Side-chain chemistry of a nanobody against the ribonuclease P protein

The chemical problem at this site is how to grip a mostly helical surface where acidic and basic side chains lie close together, mixed with serines, threonines and a few nonpolar groups. A charge that suits one helical turn may be repelled at the next, and any polar group that gets buried needs a partner to replace water. The target is the ribonuclease P protein component from Actinomycetota, and the binder is a nanobody (VHH). All structures and binding effects here are computed, not measured.

Target sequence: MLPVDARLTSSSDFARATKSGIRVTSQHFVGYLYLSPVTNESSAKCGLIISKSVGGSVKRHRVARKVRHAVAPTISSLPTGSLLVIRALGQDGDSNIETEITELISKLISRSEKVAAK

Starting nanobody: QVQLVESGGGLVQAGGSLRLSCAASGFTDDTYIMNWFRRAPGKEREFVAAINVSRDGTFYTDSVQGRFTISRDHAKNTVSLQMNSLRPEDTAVYYCAAFWYDGGKDYDYWGQGTRVTVSA

Numbering runs sequentially along each chain, with no antibody scheme. Every mutation is in the nanobody. Each variant is built on and compared with the baseline, meaning the best design so far.

1. S54P/R55N/F59Y, all in CDR2, sends computed binding sharply down. In the baseline, S54 grazes target E113, R55 forms a salt bridge with that glutamate, and F59 lies against target P73, T74, S77 and I109. The variant has no reliable pose. The lost charge, a proline constraining the loop and a hydroxyl added at a partly nonpolar patch could each contribute.

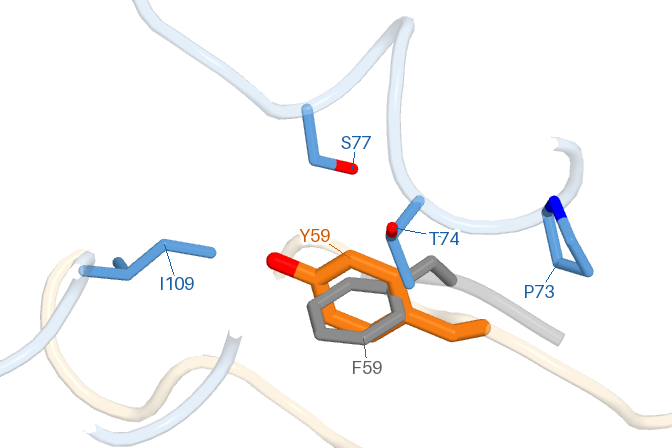
F59Y with target P73, T74, S77 and I109; close-ups show the old side chain in gray, the new one in orange and target residues in blue. In every panel, a dashed line is a polar contact in that particular model; some don't hold up in repeat predictions, and the text doesn't count them.

2. D29W is predicted to weaken binding. The CDR1 aspartate pairs with target K114, whereas tryptophan finds no steady partner. Nearby, nanobody T31 loses its backbone hydrogen bond to target S110 and its contact with K114. The salt bridge may therefore help hold this stretch of loop against the helix.

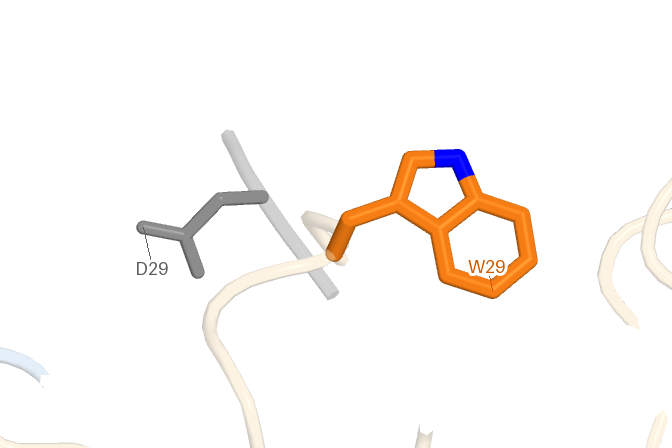
D29W, with the old binder laid onto the new pose and no target residue close enough to draw.

3. F99L is computed to be strongly unfavorable. This CDR3 phenylalanine rests on target E103, S106 and K107, and with leucine the complex cannot be modelled confidently. Since leucine is also hydrophobic, the size and flat shape of the ring probably matter.

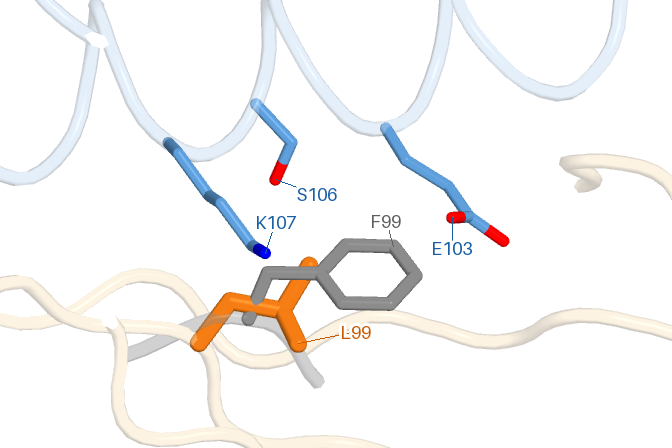
F99L beside target E103, S106 and K107.

4. With S54R, computed binding goes up by a large margin. The CDR2 serine hardly reaches target E113, but arginine forms a salt bridge with it and lies along both E113 and A117. Length and positive charge together seem to suit this end of the helix. Elsewhere, nanobody I33 gains contact with target S110, and framework E46 no longer sits close to the like charge of target E98, although hydrogen bonds to target N96 and T99 are lost or exchanged. This variant becomes the baseline.

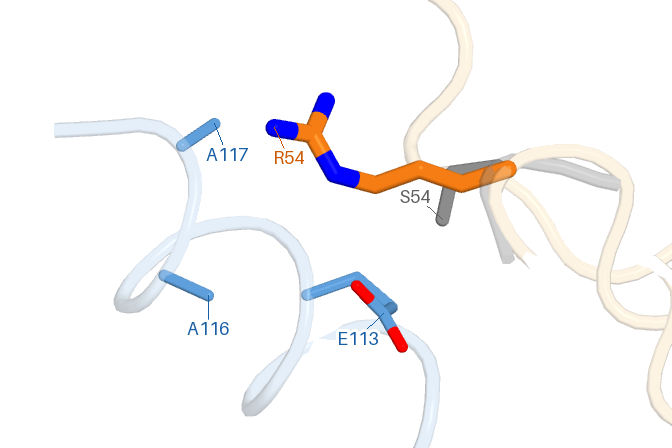
S54R with target E113, A116 and A117.

5. T31R/F99D/D106Y is predicted to weaken binding greatly. In the baseline, T31 hydrogen-bonds to target S110 and K114, F99 covers target E103, S106 and K107, and CDR3 residue D106 pairs with target R111. No dependable pose emerges. Plausibly, arginine near K114 and aspartate near E103 both meet repulsion, on top of the loss of a ring and a salt bridge.

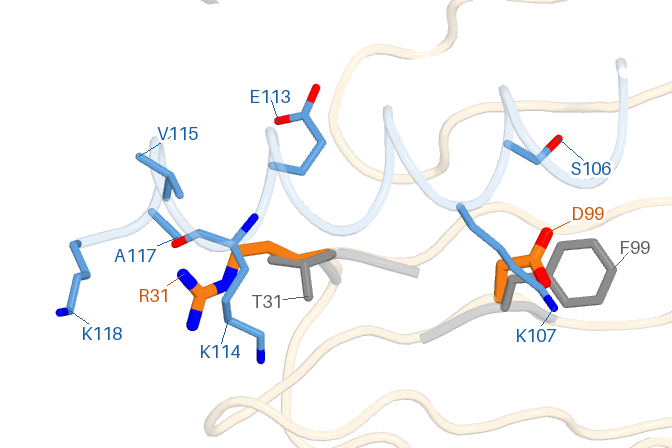
F99D and T31R laid onto the earlier design's pose, with target S106, K107, E113, K114, V115, A117 and K118.

6. N35D/N52L/D106N is computed to be favorable. In CDR1, D35 keeps the hydrogen bond that asparagine makes to target S106. In CDR2, L52 trades a hydrogen bond with target E113 for nonpolar contact with target I109, while nanobody N106 gives up the salt bridge to target R111 and only brushes it. Nanobody R55 also gains a hydrogen bond to the backbone of target S77. Covering I109 is an attractive explanation, but no mutation is isolated here. All three are carried forward.

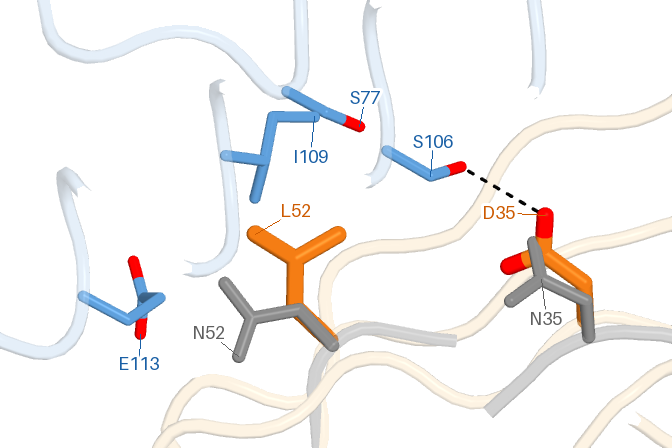
N52L and N35D among target S77, S106, I109 and E113.

7. Computed binding falls steeply with T31Y/R55Q/Y101D. Baseline T31 sits against target E113 and K114, and R55 pairs with E113. Y101, in CDR3, leans on target R111 and makes backbone hydrogen bonds to S110 and K114. The new arrangement is uncertain, so crowding at 31, lost charge at 55 and lost aromatic surface at 101 all remain candidates.

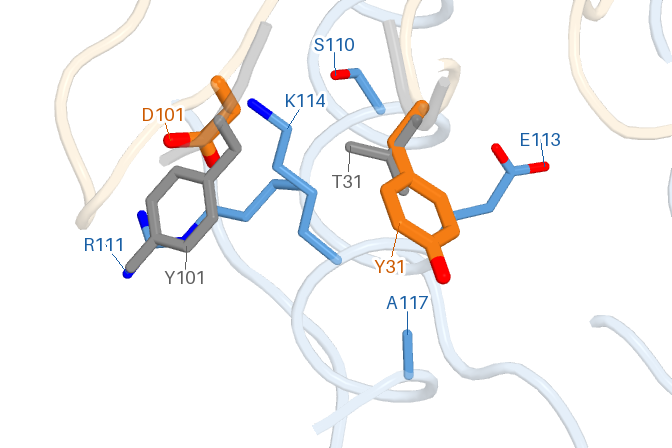
T31Y and Y101D near target S110, R111, E113, K114 and A117.

8. F99Y is predicted to make binding much weaker. The added hydroxyl accompanies a new hydrogen bond to target R111, but the ring now lies on K107 and S110, leaving E103 and S106. Nanobody F37 and F47 lose contacts with target T99, and F59 comes off target I109. The new bond apparently fails to repay a shift that spreads across the interface.

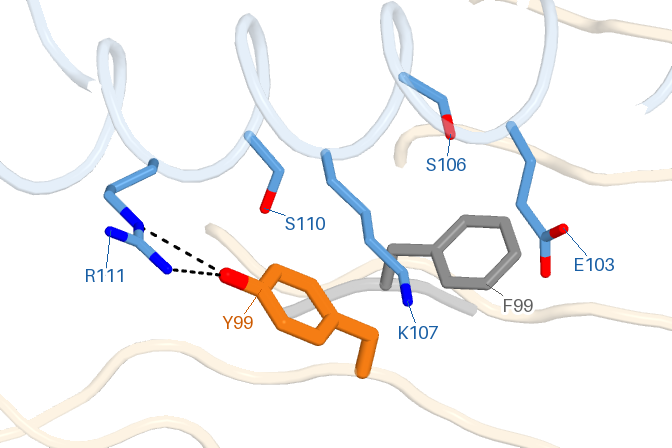
F99Y with target E103, S106, K107, S110 and R111.

9. T31R/L52A/Y101N is computed to be highly unfavorable. Alanine is probably too short to replace L52 on target I109, asparagine lacks the ring that Y101 lays on target R111, and arginine at 31 brings positive charge toward target K114. These are inferences from the baseline, because the variant has no trustworthy pose.

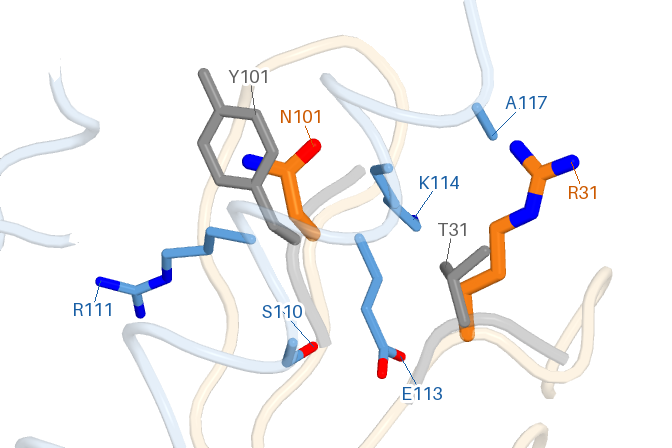
T31R and Y101N beside target S110, R111, E113, K114 and A117.

10. For T31K/R54H/Y101E, computed binding goes far down. Baseline R54 stretches over target E113, A116 and A117, and a shorter, mostly neutral histidine is unlikely to preserve its salt bridge. Lysine at 31 may repel target K114, and glutamate at 101 removes the ring from target R111. Without a clear pose, the loss cannot be divided among them.

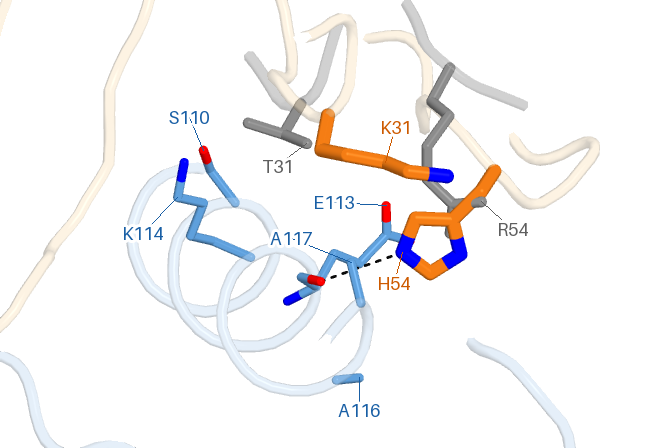
T31K and R54H with target S110, E113, K114, A116 and A117.

11. I33T is predicted to weaken binding substantially. This CDR1 position touches target S106 and I109 with either side chain, so its own contacts do not explain the drop. The losses appear in CDR2, where F59 leaves target S77 and I109, and R55 loses its hydrogen bond to S77. In this baseline, the smaller, more polar threonine may support the neighboring loop less well.

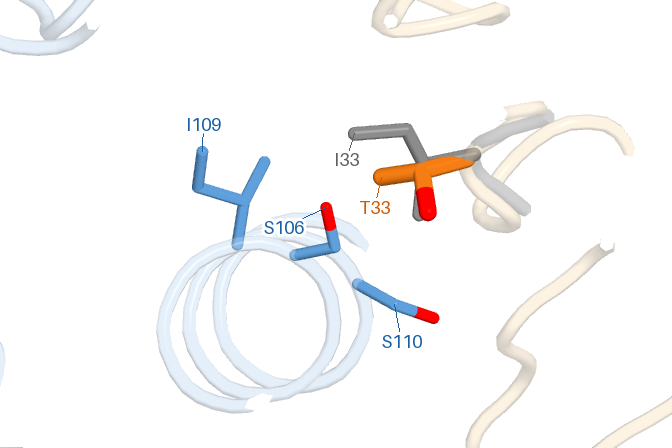
I33T next to target S106, I109 and S110.

12. I33M lowers computed binding sharply. Methionine retains the contacts with target S106 and I109, yet nanobody R55 loses its hydrogen bond to target S77, and Y101 exchanges a backbone hydrogen bond to target K114 for packing. A flexible, unbranched chain may seat the loops differently, though these modest changes hardly account for so large an effect.

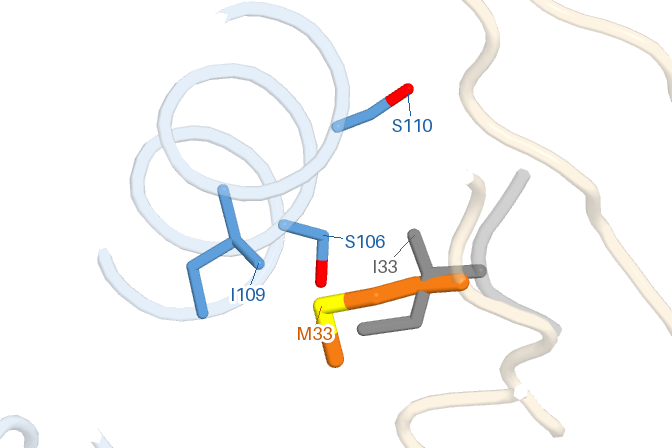
I33M next to target S106, I109 and S110.

13. D29E/L52I/F59P is computed to be very unfavorable. The first two mutations preserve the chemistry facing target K114 and I109, respectively. Proline, however, removes a ring spanning target P73, T74, S77, T102 and I109, and may distort the nanobody's strand. That makes F59P the likeliest cause, but it is not tested alone and the variant cannot be placed reliably.

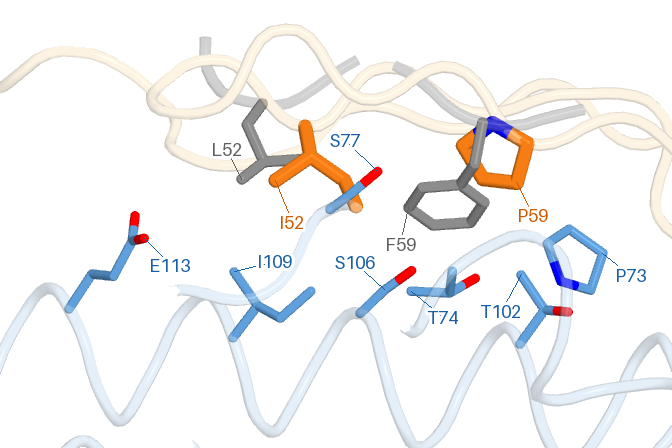
F59P and L52I among target P73, T74, S77, T102, S106, I109 and E113.

14. D29S/D102V/N106F brings a large drop in computed binding. Nanobody D29 and D102 both form salt bridges with target K114, from CDR1 and CDR3, and this variant removes both charges. It also puts a bulky hydrophobe where N106 only skims target R111. No firm pose results, but leaving the lysine without its acidic partners is a reasonable explanation.

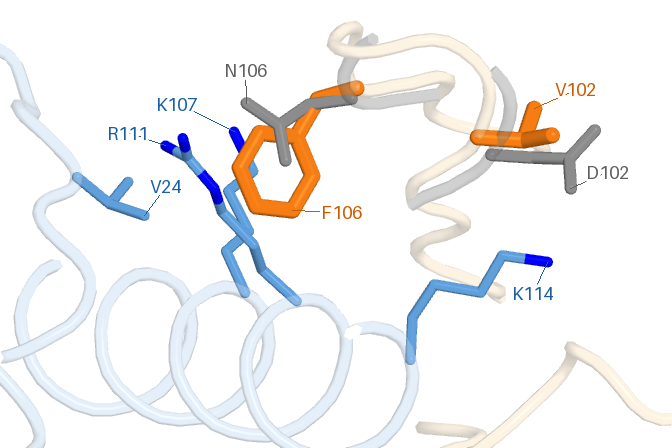
N106F and D102V with target V24, K107, R111 and K114.

15. T31Y/L52M/F99S is predicted to weaken binding severely. Y31 still touches target E113 and K114 but lacks the backbone hydrogen bond to S110. M52 reaches target S106 as well as I109, while S99 retains only a glancing contact with target K107. Nanobody D35 loses its bond to S106 and ends up near the like charge of target E103. Removing the ring may let the helix slip, although the other mutations could share responsibility.

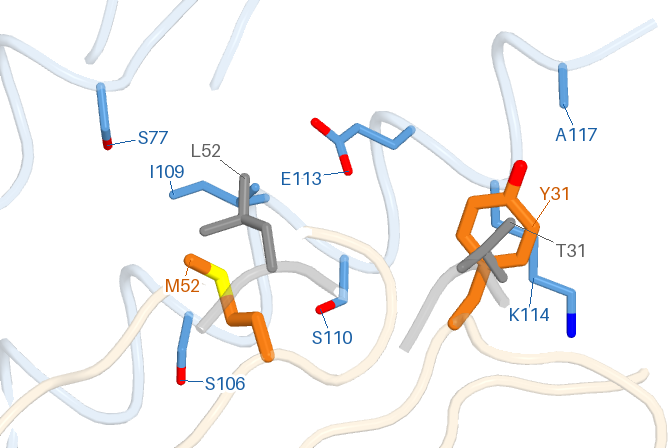
T31Y and L52M with target S77, S106, I109, S110, E113, K114 and A117.

16. I33T/L52I/D56G is predicted to strengthen binding. T33 keeps the contacts with target S106 and I109, and I52 touches target S77 and E113 in addition to the I109 that leucine covers. Position 56, in CDR2, has no steady target contact before or after, though glycine could ease the loop's turn. Since I33T alone is computed to be strongly unfavorable, its effect seems to depend on its neighbors: broader packing at 52, a freer loop, or both may compensate. All three mutations enter the baseline.

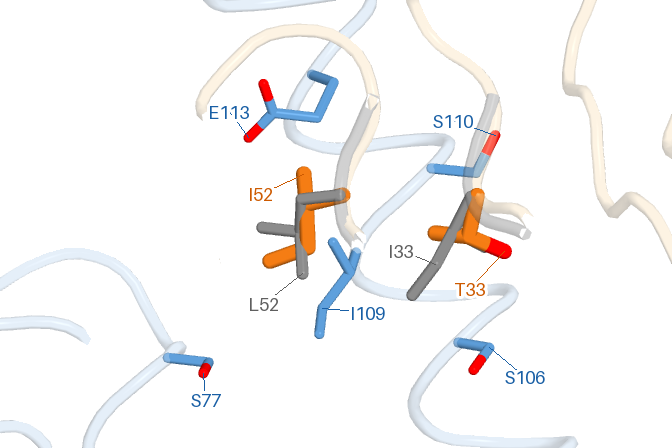
I33T and L52I beside target S77, S106, I109, S110 and E113.

17. With D35A/T58I/F99H, computed binding goes down heavily. Alanine cannot make the hydrogen bond from D35 to target S106. I58, in CDR2, preserves the backbone hydrogen bond to target S77. H99 stays on target S106 and K107 but no longer covers E103, and farther away nanobody R54 loses its salt bridge to target E113. The direct losses point toward positions 35 and 99 without separating them.

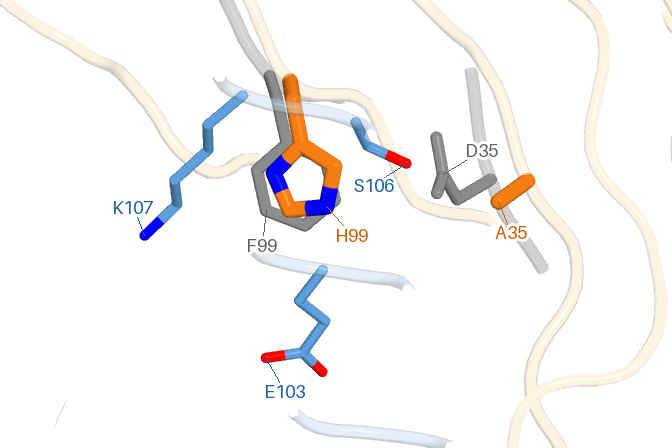
F99H and D35A near target E103, S106 and K107.

18. D29Y/R54D/Y101E is computed to be deeply unfavorable. In the baseline, D29 pairs with target K114, R54 pairs with target E113 and hydrogen-bonds to the A116 backbone, and Y101 lies on target R111 and K114. The variant's pose is unresolved, but both salt bridges are presumably gone, and aspartate at 54 would face another acid.

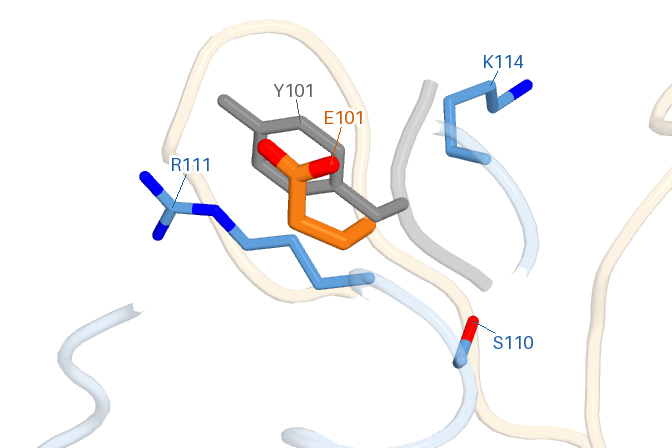
Y101E laid onto the earlier design's pose, with target S110, R111 and K114.

19. G57S/F59N/F99N leaves predicted binding far weaker. G57, in CDR2, scarcely meets target S77, whereas F59 covers target T74, S77, T102 and I109, and F99 covers target E103, S106 and K107. No convincing complex is modelled. Replacing both rings with small polar amides probably removes much of the packing surface.

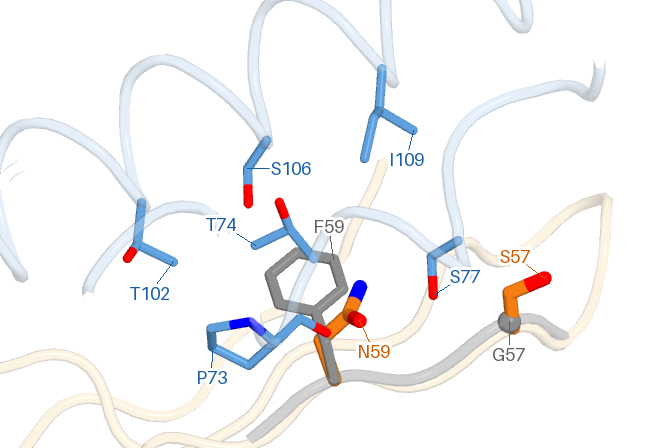
F59N and G57S laid onto the earlier design's pose, with target P73, T74, S77, T102, S106 and I109.

The best design overall is variant 16. It differs from the starting nanobody by I33T/N35D/N52I/S54R/D56G/D106N, is predicted to bind far more strongly, and has a confidently modelled interface.

Final sequence: QVQLVESGGGLVQAGGSLRLSCAASGFTDDTYTMDWFRRAPGKEREFVAAIIVRRGGTFYTDSVQGRFTISRDHAKNTVSLQMNSLRPEDTAVYYCAAFWYDGGKNYDYWGQGTRVTVSA

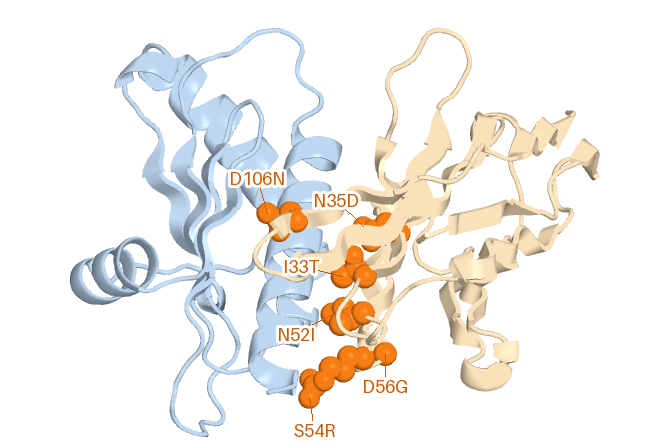
The whole final complex, with the target in pale blue, the binder in pale orange and side chains that differ from the start as orange spheres.

Against this target, the predictions favor a binder that packs along the target helix from T99 to A117 and matches its charges locally. Phenylalanine is preferred at nanobody position 99, where even leucine or tyrosine alone is very costly. F59 and Y101 provide further aromatic surface, although their replacements occur only alongside other mutations. Around target S106 and I109, the favored combination is a hydrogen-bonding D35, an aliphatic I52 and a β-branched T33, accompanied by G56. Position 33 is best chosen together with its CDR2 neighbors.

For the charges, the predictions favor arginines at nanobody 54 and 55 facing target E113, with the clearest evidence for R54, and aspartates at 29 and 102 facing target K114. A compact T31 fits against both of those target residues. Nanobody D108 pairs with target K107, and framework F37, R45, F47 and T61 hold the other end of the site, though no variant tests them. The salt bridge from position 106 to target R111 appears dispensable, at least in combination.

The changes to avoid, by these predictions, are shrinking or polarizing the aromatic contacts, placing bulky or basic residues at nanobody 31, and stripping target E113 or K114 of oppositely charged partners.